# Substitutions in a nanobody designed against ribosomal protein bS6

The target was small ribosomal subunit protein bS6 from Candidatus Levybacteria.

Target sequence: MRKYQLVVVLKPDLKKDQKDKLFTDVKKLMGNVSGDKLESLGEKKLSYPIKRERRGEFAVLAFEADNIAQDFNKRIGIKEEVLRHLLVRN

Starting nanobody, numbered sequentially along the chain: QVQLVETGGGLVQPGGSLRLSCTASGFTVSDYIMTWYRQAPGKQRELVAVIYDDRGRTNYTDSVRGRFTISRDNTKNMVYLQMNSLKPEDTAVYYCNVLFGESWGQGTQVTVSS

Predicted starting complex, target first:
Amino acid sequence: MRKYQLVVVLKPDLKKDQKDKLFTDVKKLMGNVSGDKLESLGEKKLSYPIKRERRGEFAVLAFEADNIAQDFNKRIGIKEEVLRHLLVRN
Amino acid sequence: QVQLVETGGGLVQPGGSLRLSCTASGFTVSDYIMTWYRQAPGKQRELVAVIYDDRGRTNYTDSVRGRFTISRDNTKNMVYLQMNSLKPEDTAVYYCNVLFGESWGQGTQVTVSS
């Protein structure tokens, strides 16, 4: 098992149920993950507009997995709620 | 205008240390998540370190964990990368940036060779 962090920038006005569903979907796209912890870094300014947003909600999902699905980066990138993402392998 | 100037690179023997500095202008580093990236010849730019906040939340790519330390000085609007136990595979041009930023400085060359 390896430790990972997924940093995401979300649209600033998502409701709680939209965020809960989003992260359920994101974990499914990763494959078999465990020990996940979600921590909000709050709403922050963007250095440039993304999808017409000048602010985003930054969050870090920490988790463990043996591997991450090869197409994960492509599939999360299509999510309308996700402005940016970065997967960091610890 | 947003500007990032990296300094502190050089030639160093394996096992040596360097401290890279990043001077930011046109924005306040404490408002953003700051990063260091590196790019070796013929390779894609890769993340090295990230500093999420001033409360010690940082992360590193596997290959530098335990050897490199990212920090910042908000009063000087600067970001640092302390690089210890340098290896030949650390040879690259190093860049600082805002996380997801699109404006890059010239970078600073680090060469680790005997």
């Amino acid at each position: 098992m390896r430790k990972y962090q997924l940093v995401v920038v979300l649209k600033p006005d998502l409701k709680k149920d939209q965020k809960d569903k989003l992260f359920t979907d994101v974990k499914k796209l990763m494959g078999n993950v465990s020990g996940d912890k979600l921590e909000s870094l709050g709403e922050k300014k963007l250095s440039y507009p993304i999808k017409r947003e000048r602010r985003g909600e930054f969050a870090v999902l920490a988790f463990e997995a043996d591997n991450i699905a090869q197409d994960f980066n492509k599939r999360i990138g299509i999510k309308e709620e996700v402005l940016r993402h970065l997967l960091v392998r610890n | 205008q947003v500007q990032l100037v990296e300094t502190g690179g050089g030639l160093v023997q394996p096992g040596g240390s360097l401290r890279l500095s990043c001077t930011a202008s046109g924005f306040t580093v404490s408002d953003y998540i700051m990063t260091w990236y590196r790019q070796a010849p013929g390779k894609q730019r890769e993340l090295v370190a990230v500093i999420y906040d001033d409360r010690g939340r940082t992360n590193y790519t596997d290959s530098v964990r335990g050897r490199f330390t990212i920090s910042r000085d908000n009063t000087k609007n600067m970001v640092y990368l302390q690089m210890n136990s340098l290896k030949p595979e650390d040879t690259a041009v190093y860049y600082c940036n805002v996380l997801f930023g699109e404006s890059w400085g010239q970078g600073t060359q680090v060469t680790v060779s005997s």

All structures and binding outcomes here came from computation, not measurement.

## 1. L99F

L99F, in CDR3, reduced predicted binding. The leucine had only grazed the target's V7 and L86, and with phenylalanine the nanobody could not be placed reliably. The ring may have been too bulky for that spot. The starting design remained the incumbent.

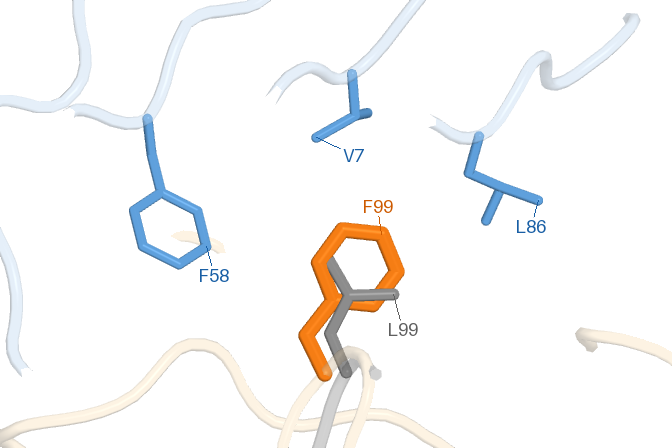
L99F near target V7, F58 and L86, with the old side chain gray, the new one orange and target residues blue. Dashes in these pictures mark polar contacts in a single prediction; only those that persist from model to model count as bonds in the text.

## 2. E102R

With E102R in CDR3, the candidate scored above the incumbent and replaced it. Glutamate had rested against the target's Y48 and hydrogen-bonded to it, while arginine kept only the packing. A flat, positively charged guanidinium group pairs well with an aromatic ring, which may have outweighed the lost bond.

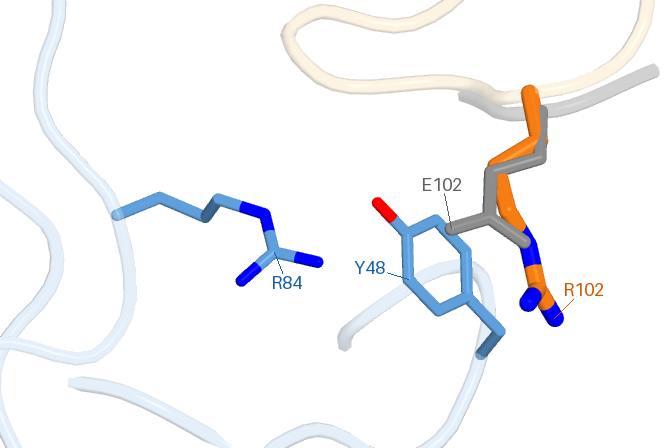
E102R with target Y48 and R84.

## 3. V50M+Y52I

The CDR2 pair V50M+Y52I was predicted to boost binding greatly. Valine had made no lasting contact, whereas the longer methionine just reached target V60. Isoleucine gave up the tyrosine's hydrogen bond to target Q5 and its packing against V60, but stayed on L41 and added a backbone hydrogen bond to K44.

Elsewhere, the nanobody's I33, L47 and L99 gained packing against target L41, L86 and F58, respectively, although its N59 lost packing against Q5. A smaller residue at 52 perhaps let the hydrophobic surfaces settle together, but neither substitution was tested alone. Both were carried forward.

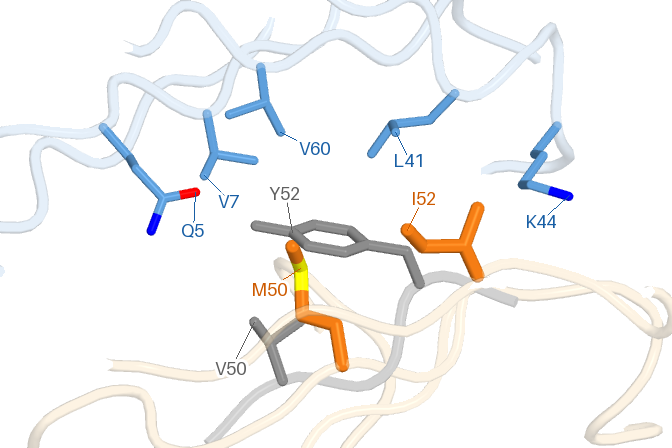
V50M+Y52I with target Q5, V7, L41, K44 and V60.

## 4. I33L+R102F

Combining I33L in CDR1 with R102F in CDR3 made predicted affinity fall sharply. Isoleucine had nestled against the target's L41, K44 and F58, of which leucine retained only F58. The new phenylalanine lay against target S47 instead of Y48, and the nanobody's F100 gained a backbone hydrogen bond to S47 but left V7. Altered branching at 33, a displaced CDR3 or both could have loosened the fit.

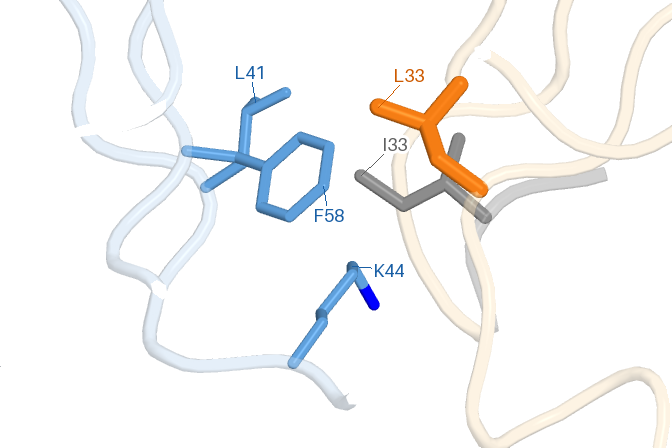
I33L with target L41, K44 and F58.

## 5. M50D+N59L

M50D+N59L, both in CDR2, scored far below the incumbent. Aspartate lost the methionine's light touch on target V60. Leucine packed against the target's L41 and V60 but could not reproduce the asparagine's hydrogen bond to Q5. Placing a charge near a hydrophobic surface and removing a polar partner were both plausible costs.

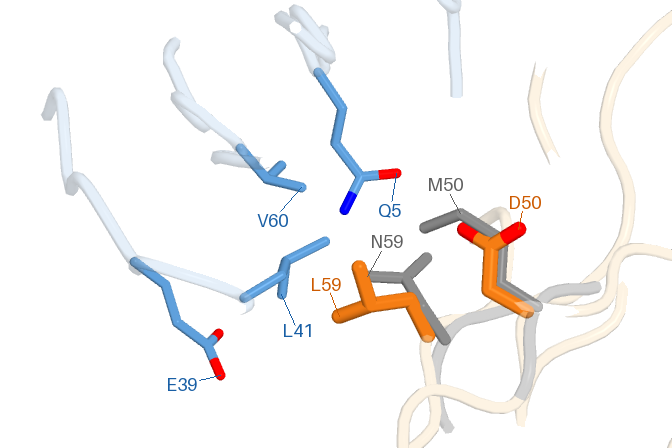
M50D+N59L with target Q5, E39, L41 and V60.

## 6. Y32E+I52W

Y32E+I52W, spanning CDR1 and CDR2, left the nanobody much less likely to bind, by the model. Tyrosine had lain along the target's K45, L46 and S47, where glutamate found no stable partner. Tryptophan still met target L41, but the backbone hydrogen bond to K44 disappeared, as did the salt bridge from nanobody D31 to target K45. Either the missing ring at 32 or the added bulk at 52 may have weakened CDR1's hold.

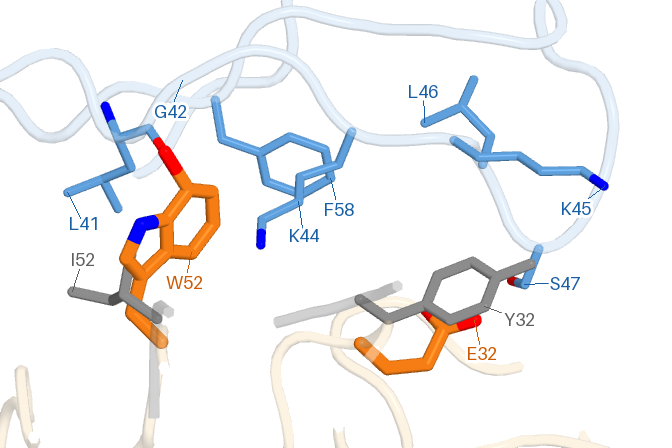
Y32E+I52W with target residues including L41, K44, K45, L46 and S47.

## 7. R57F+R102A

For R57F+R102A, predicted binding was greatly reduced. In CDR2, R57 had formed a salt bridge with target E39 and a hydrogen bond to the backbone of S40. In CDR3, R102 had leaned on target Y48. Without these arginines the model found no dependable arrangement of the complex, so the loss could not be traced to either site.

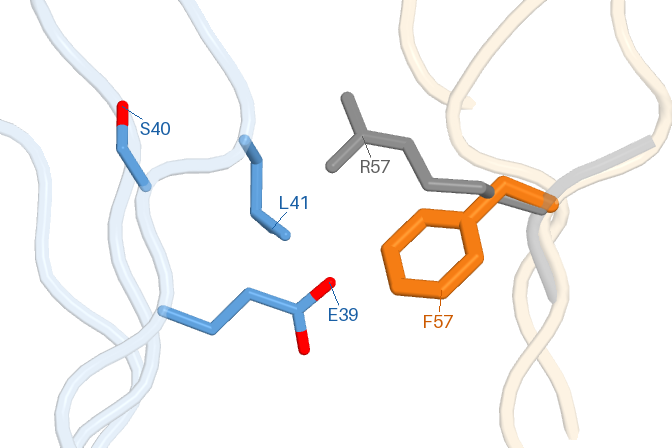
R57F laid onto the incumbent's pose, with target E39, S40 and L41.

## 8. V98I+F100L

The CDR3 candidate V98I+F100L scored below the incumbent. Isoleucine made firmer contact with target S47 than valine had. Phenylalanine, however, had sat among the target's V7, V9, R84, H85 and L86, with a backbone hydrogen bond to Y48. Leucine reached only R84 and L86, and its backbone bond went to R84. The smaller side chain seemed to fill this patch incompletely, though the pairing left its share of the loss uncertain.

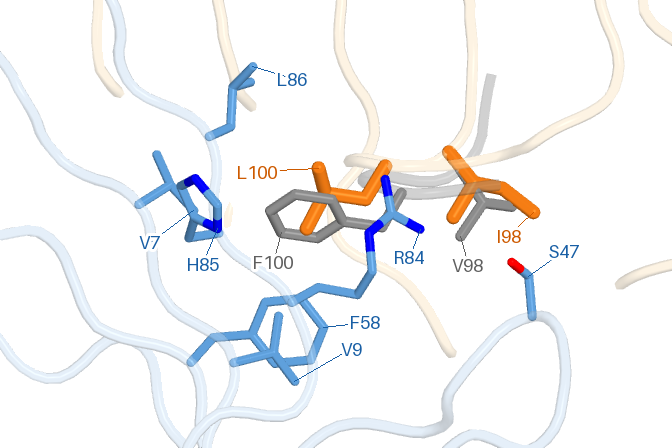
V98I+F100L with target residues including V7, V9, S47, R84, H85 and L86.

## 9. R57F+G101S

R57F+G101S was predicted to diminish binding severely. Phenylalanine lay against target E39 without the arginine's salt bridge or its bond to the S40 backbone. In CDR3, serine only brushed target S47 and Y48, as glycine had.

The nanobody also shifted. Its R55 picked up a salt bridge to target E39, but its Y32 lost S47 and its I33 lost L41 and K44. That weaker CDR1 packing may have mattered more than either local change.

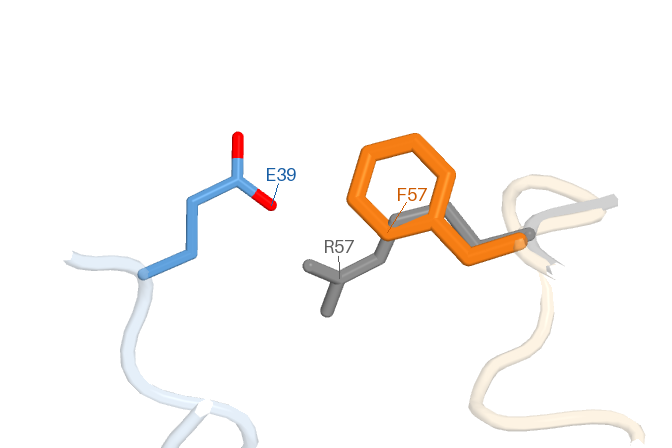
R57F with target E39, the old binder laid onto the new pose.

## 10. I52E+R57Y

With I52E+R57Y in CDR2, predicted affinity fell. Glutamate traded packing against target L41 for packing and a salt bridge with K44. Tyrosine left the arginine's partners, target E39 and S40, to hydrogen-bond with Q5 and cover L41 and V60. Meanwhile the nanobody's I33, L99 and F100 lost their respective contacts with target L41, F58 and V7. The new interactions apparently did not repay this hydrophobic loss.

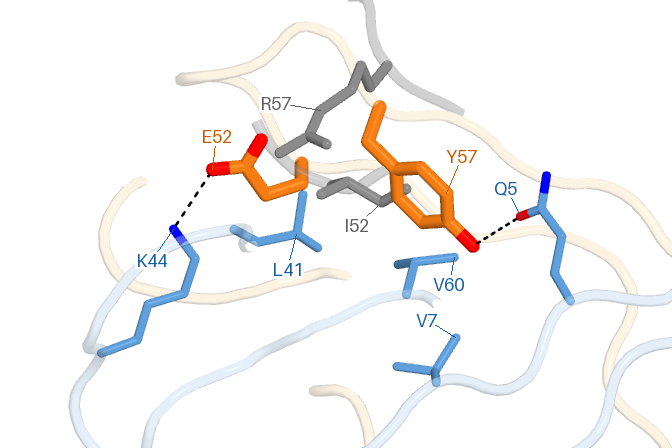
I52E+R57Y with target Q5, V7, L41, K44 and V60, the old binder laid onto the new pose.

## 11. V98S+F100Y

V98S+F100Y, in CDR3, made the candidate far less likely to bind, by the model. Valine had only skimmed target S47, while phenylalanine had occupied the patch around V7, V9 and L86. No convincing pose emerged for the candidate. Tyrosine's hydroxyl may have been unwelcome in that patch, or serine may have changed how the loop was supported.

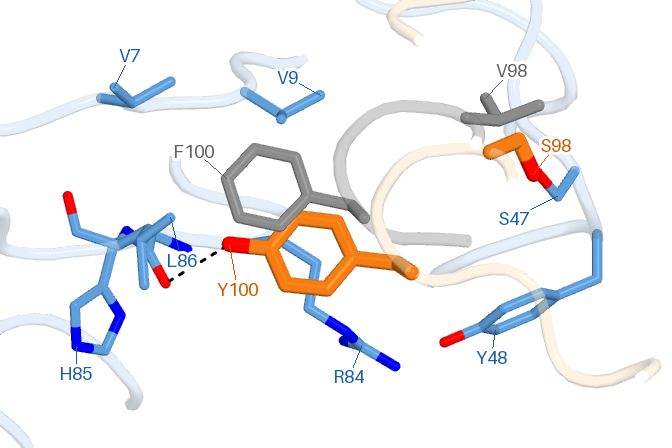
V98S+F100Y with target V7, V9, S47, Y48, R84, H85 and L86.

## 12. D53N

After D53N in CDR2, predicted binding was reduced. Aspartate had had no consistent target partner, and the neutral asparagine made marginal contact with target K44. The nanobody's R57 also gained packing against target E39. These contacts did not explain the decline.

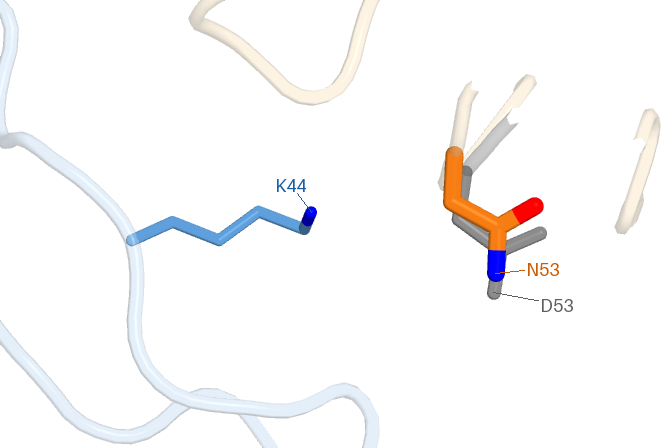
D53N with target K44.

## 13. R57N+G101D

R57N+G101D improved predicted binding and became the incumbent. In CDR2, asparagine exchanged the arginine's links to target E39 and S40 for a hydrogen bond to Q5, so a salt bridge from position 57 was not essential. In CDR3, aspartate hydrogen-bonded to target S47, which glycine had scarcely reached.

The pose moved as well. Nanobody D31 and Y32 lost their packing against target K45, and D31 its salt bridge, but they gained backbone hydrogen bonds with K44 and K45, respectively. Nanobody M50 settled against target L86. Short polar side chains seemed to suit this arrangement, though neither substitution could be credited alone.

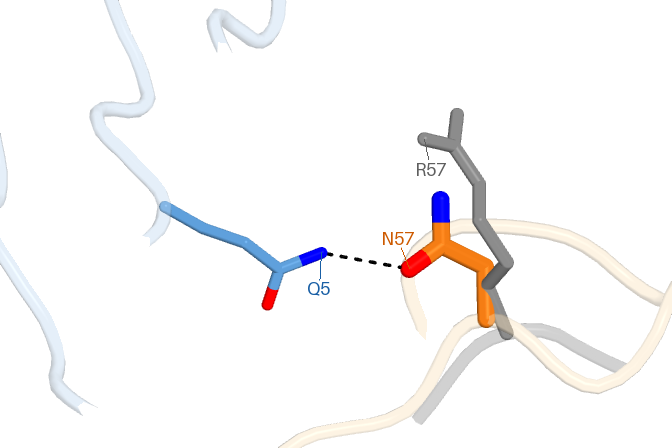
R57N with target Q5, the old binder laid onto the new pose.

## 14. I33E+R102Q

I33E+R102Q scored far below the new incumbent. In CDR1, I33 had pressed against target L41, and in CDR3, R102 against Y48. The candidate could not be positioned with confidence. A carboxylate is a poor match for leucine, and glutamine lacks arginine's charge, so either change could have contributed.

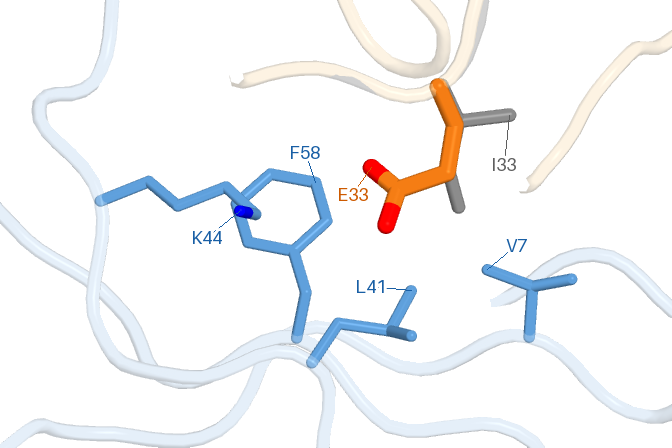
I33E laid onto the incumbent's pose, with target V7, L41, K44 and F58.

## 15. F100L

When F100L was made alone in CDR3, predicted affinity fell steeply. Leucine kept only target R84, losing V7, V9, H85, L86 and the backbone hydrogen bond to Y48. Other contacts rearranged: nanobody I33 moved from target L41 to F58, and nanobody M50 replaced L99 against target V7. This isolated substitution supported the inference that hydrophobicity was not enough at 100, and that the ring's size and shape mattered.

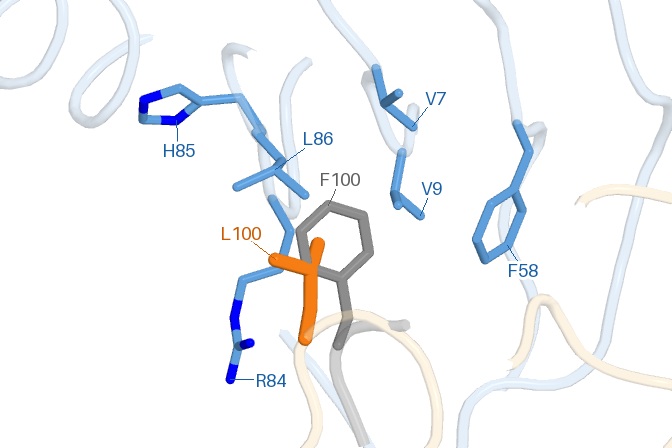
F100L with target V7, V9, F58, R84, H85 and L86.

## 16. T58K+F100G

T58K+F100G was predicted to diminish binding greatly. The CDR2 threonine had made only glancing contact with target Q5 and N90, whereas glycine removed the whole CDR3 ring from its patch. The model could not settle on a pose. Losing the ring was the likelier cause, although the lysine's effect was not separated.

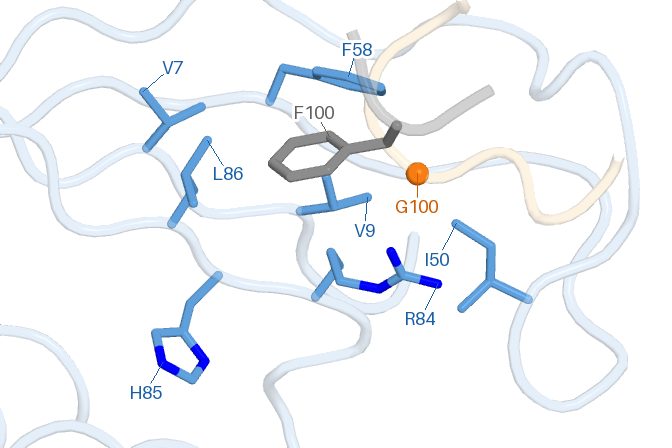
F100G with target V7, V9, I50, F58, R84, H85 and L86.

## The final design and what the target wants

The best design was candidate 13, which carried V50M+Y52I+R57N+G101D+E102R. It scored far above the starting nanobody, and its interface was predicted with confidence.

Final sequence: QVQLVETGGGLVQPGGSLRLSCTASGFTVSDYIMTWYRQAPGKQRELVAMIIDDRGNTNYTDSVRGRFTISRDNTKNMVYLQMNSLKPEDTAVYYCNVLFDRSWGQGTQVTVSS

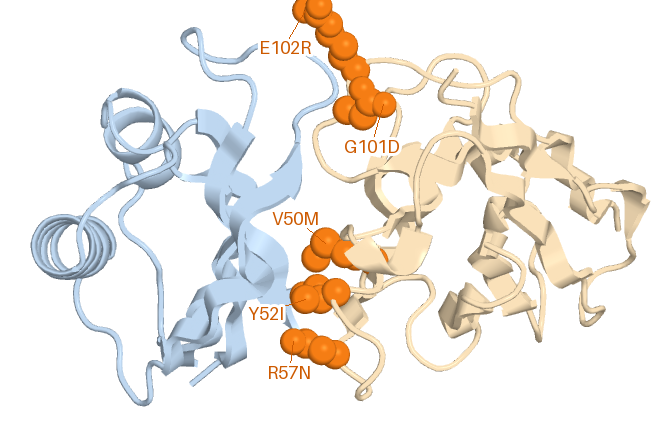
The final complex, with the target pale blue, the nanobody pale orange and side chains that differ from the start as orange spheres.

The predictions favored hydrophobic coverage of the target's strands. Phenylalanine at nanobody position 100 met target V7, V9, R84, H85 and L86, and every candidate that replaced it scored lower. Aliphatic nanobody residues covered the rest: I33 on target L41, I52 on L41 and V60, M50 on L86 and V88, and L99 on V7 and L86.

Around that core, the favored design used short polar side chains, with nanobody N57 and N59 bonding to target Q5 and nanobody D101 to target S47. Its Y32 lay along target K44 and K45, and arginine was preferred to glutamate at 102, beside target Y48.

The predictions argued directly against phenylalanine at nanobody position 99, leucine at 100 and asparagine at 53. Less certainly, because the substitutions came in pairs, they disfavored acidic residues at 32, 33, 50 and 52, aromatic rings at 52 and 57, and giving up the arginine at 102.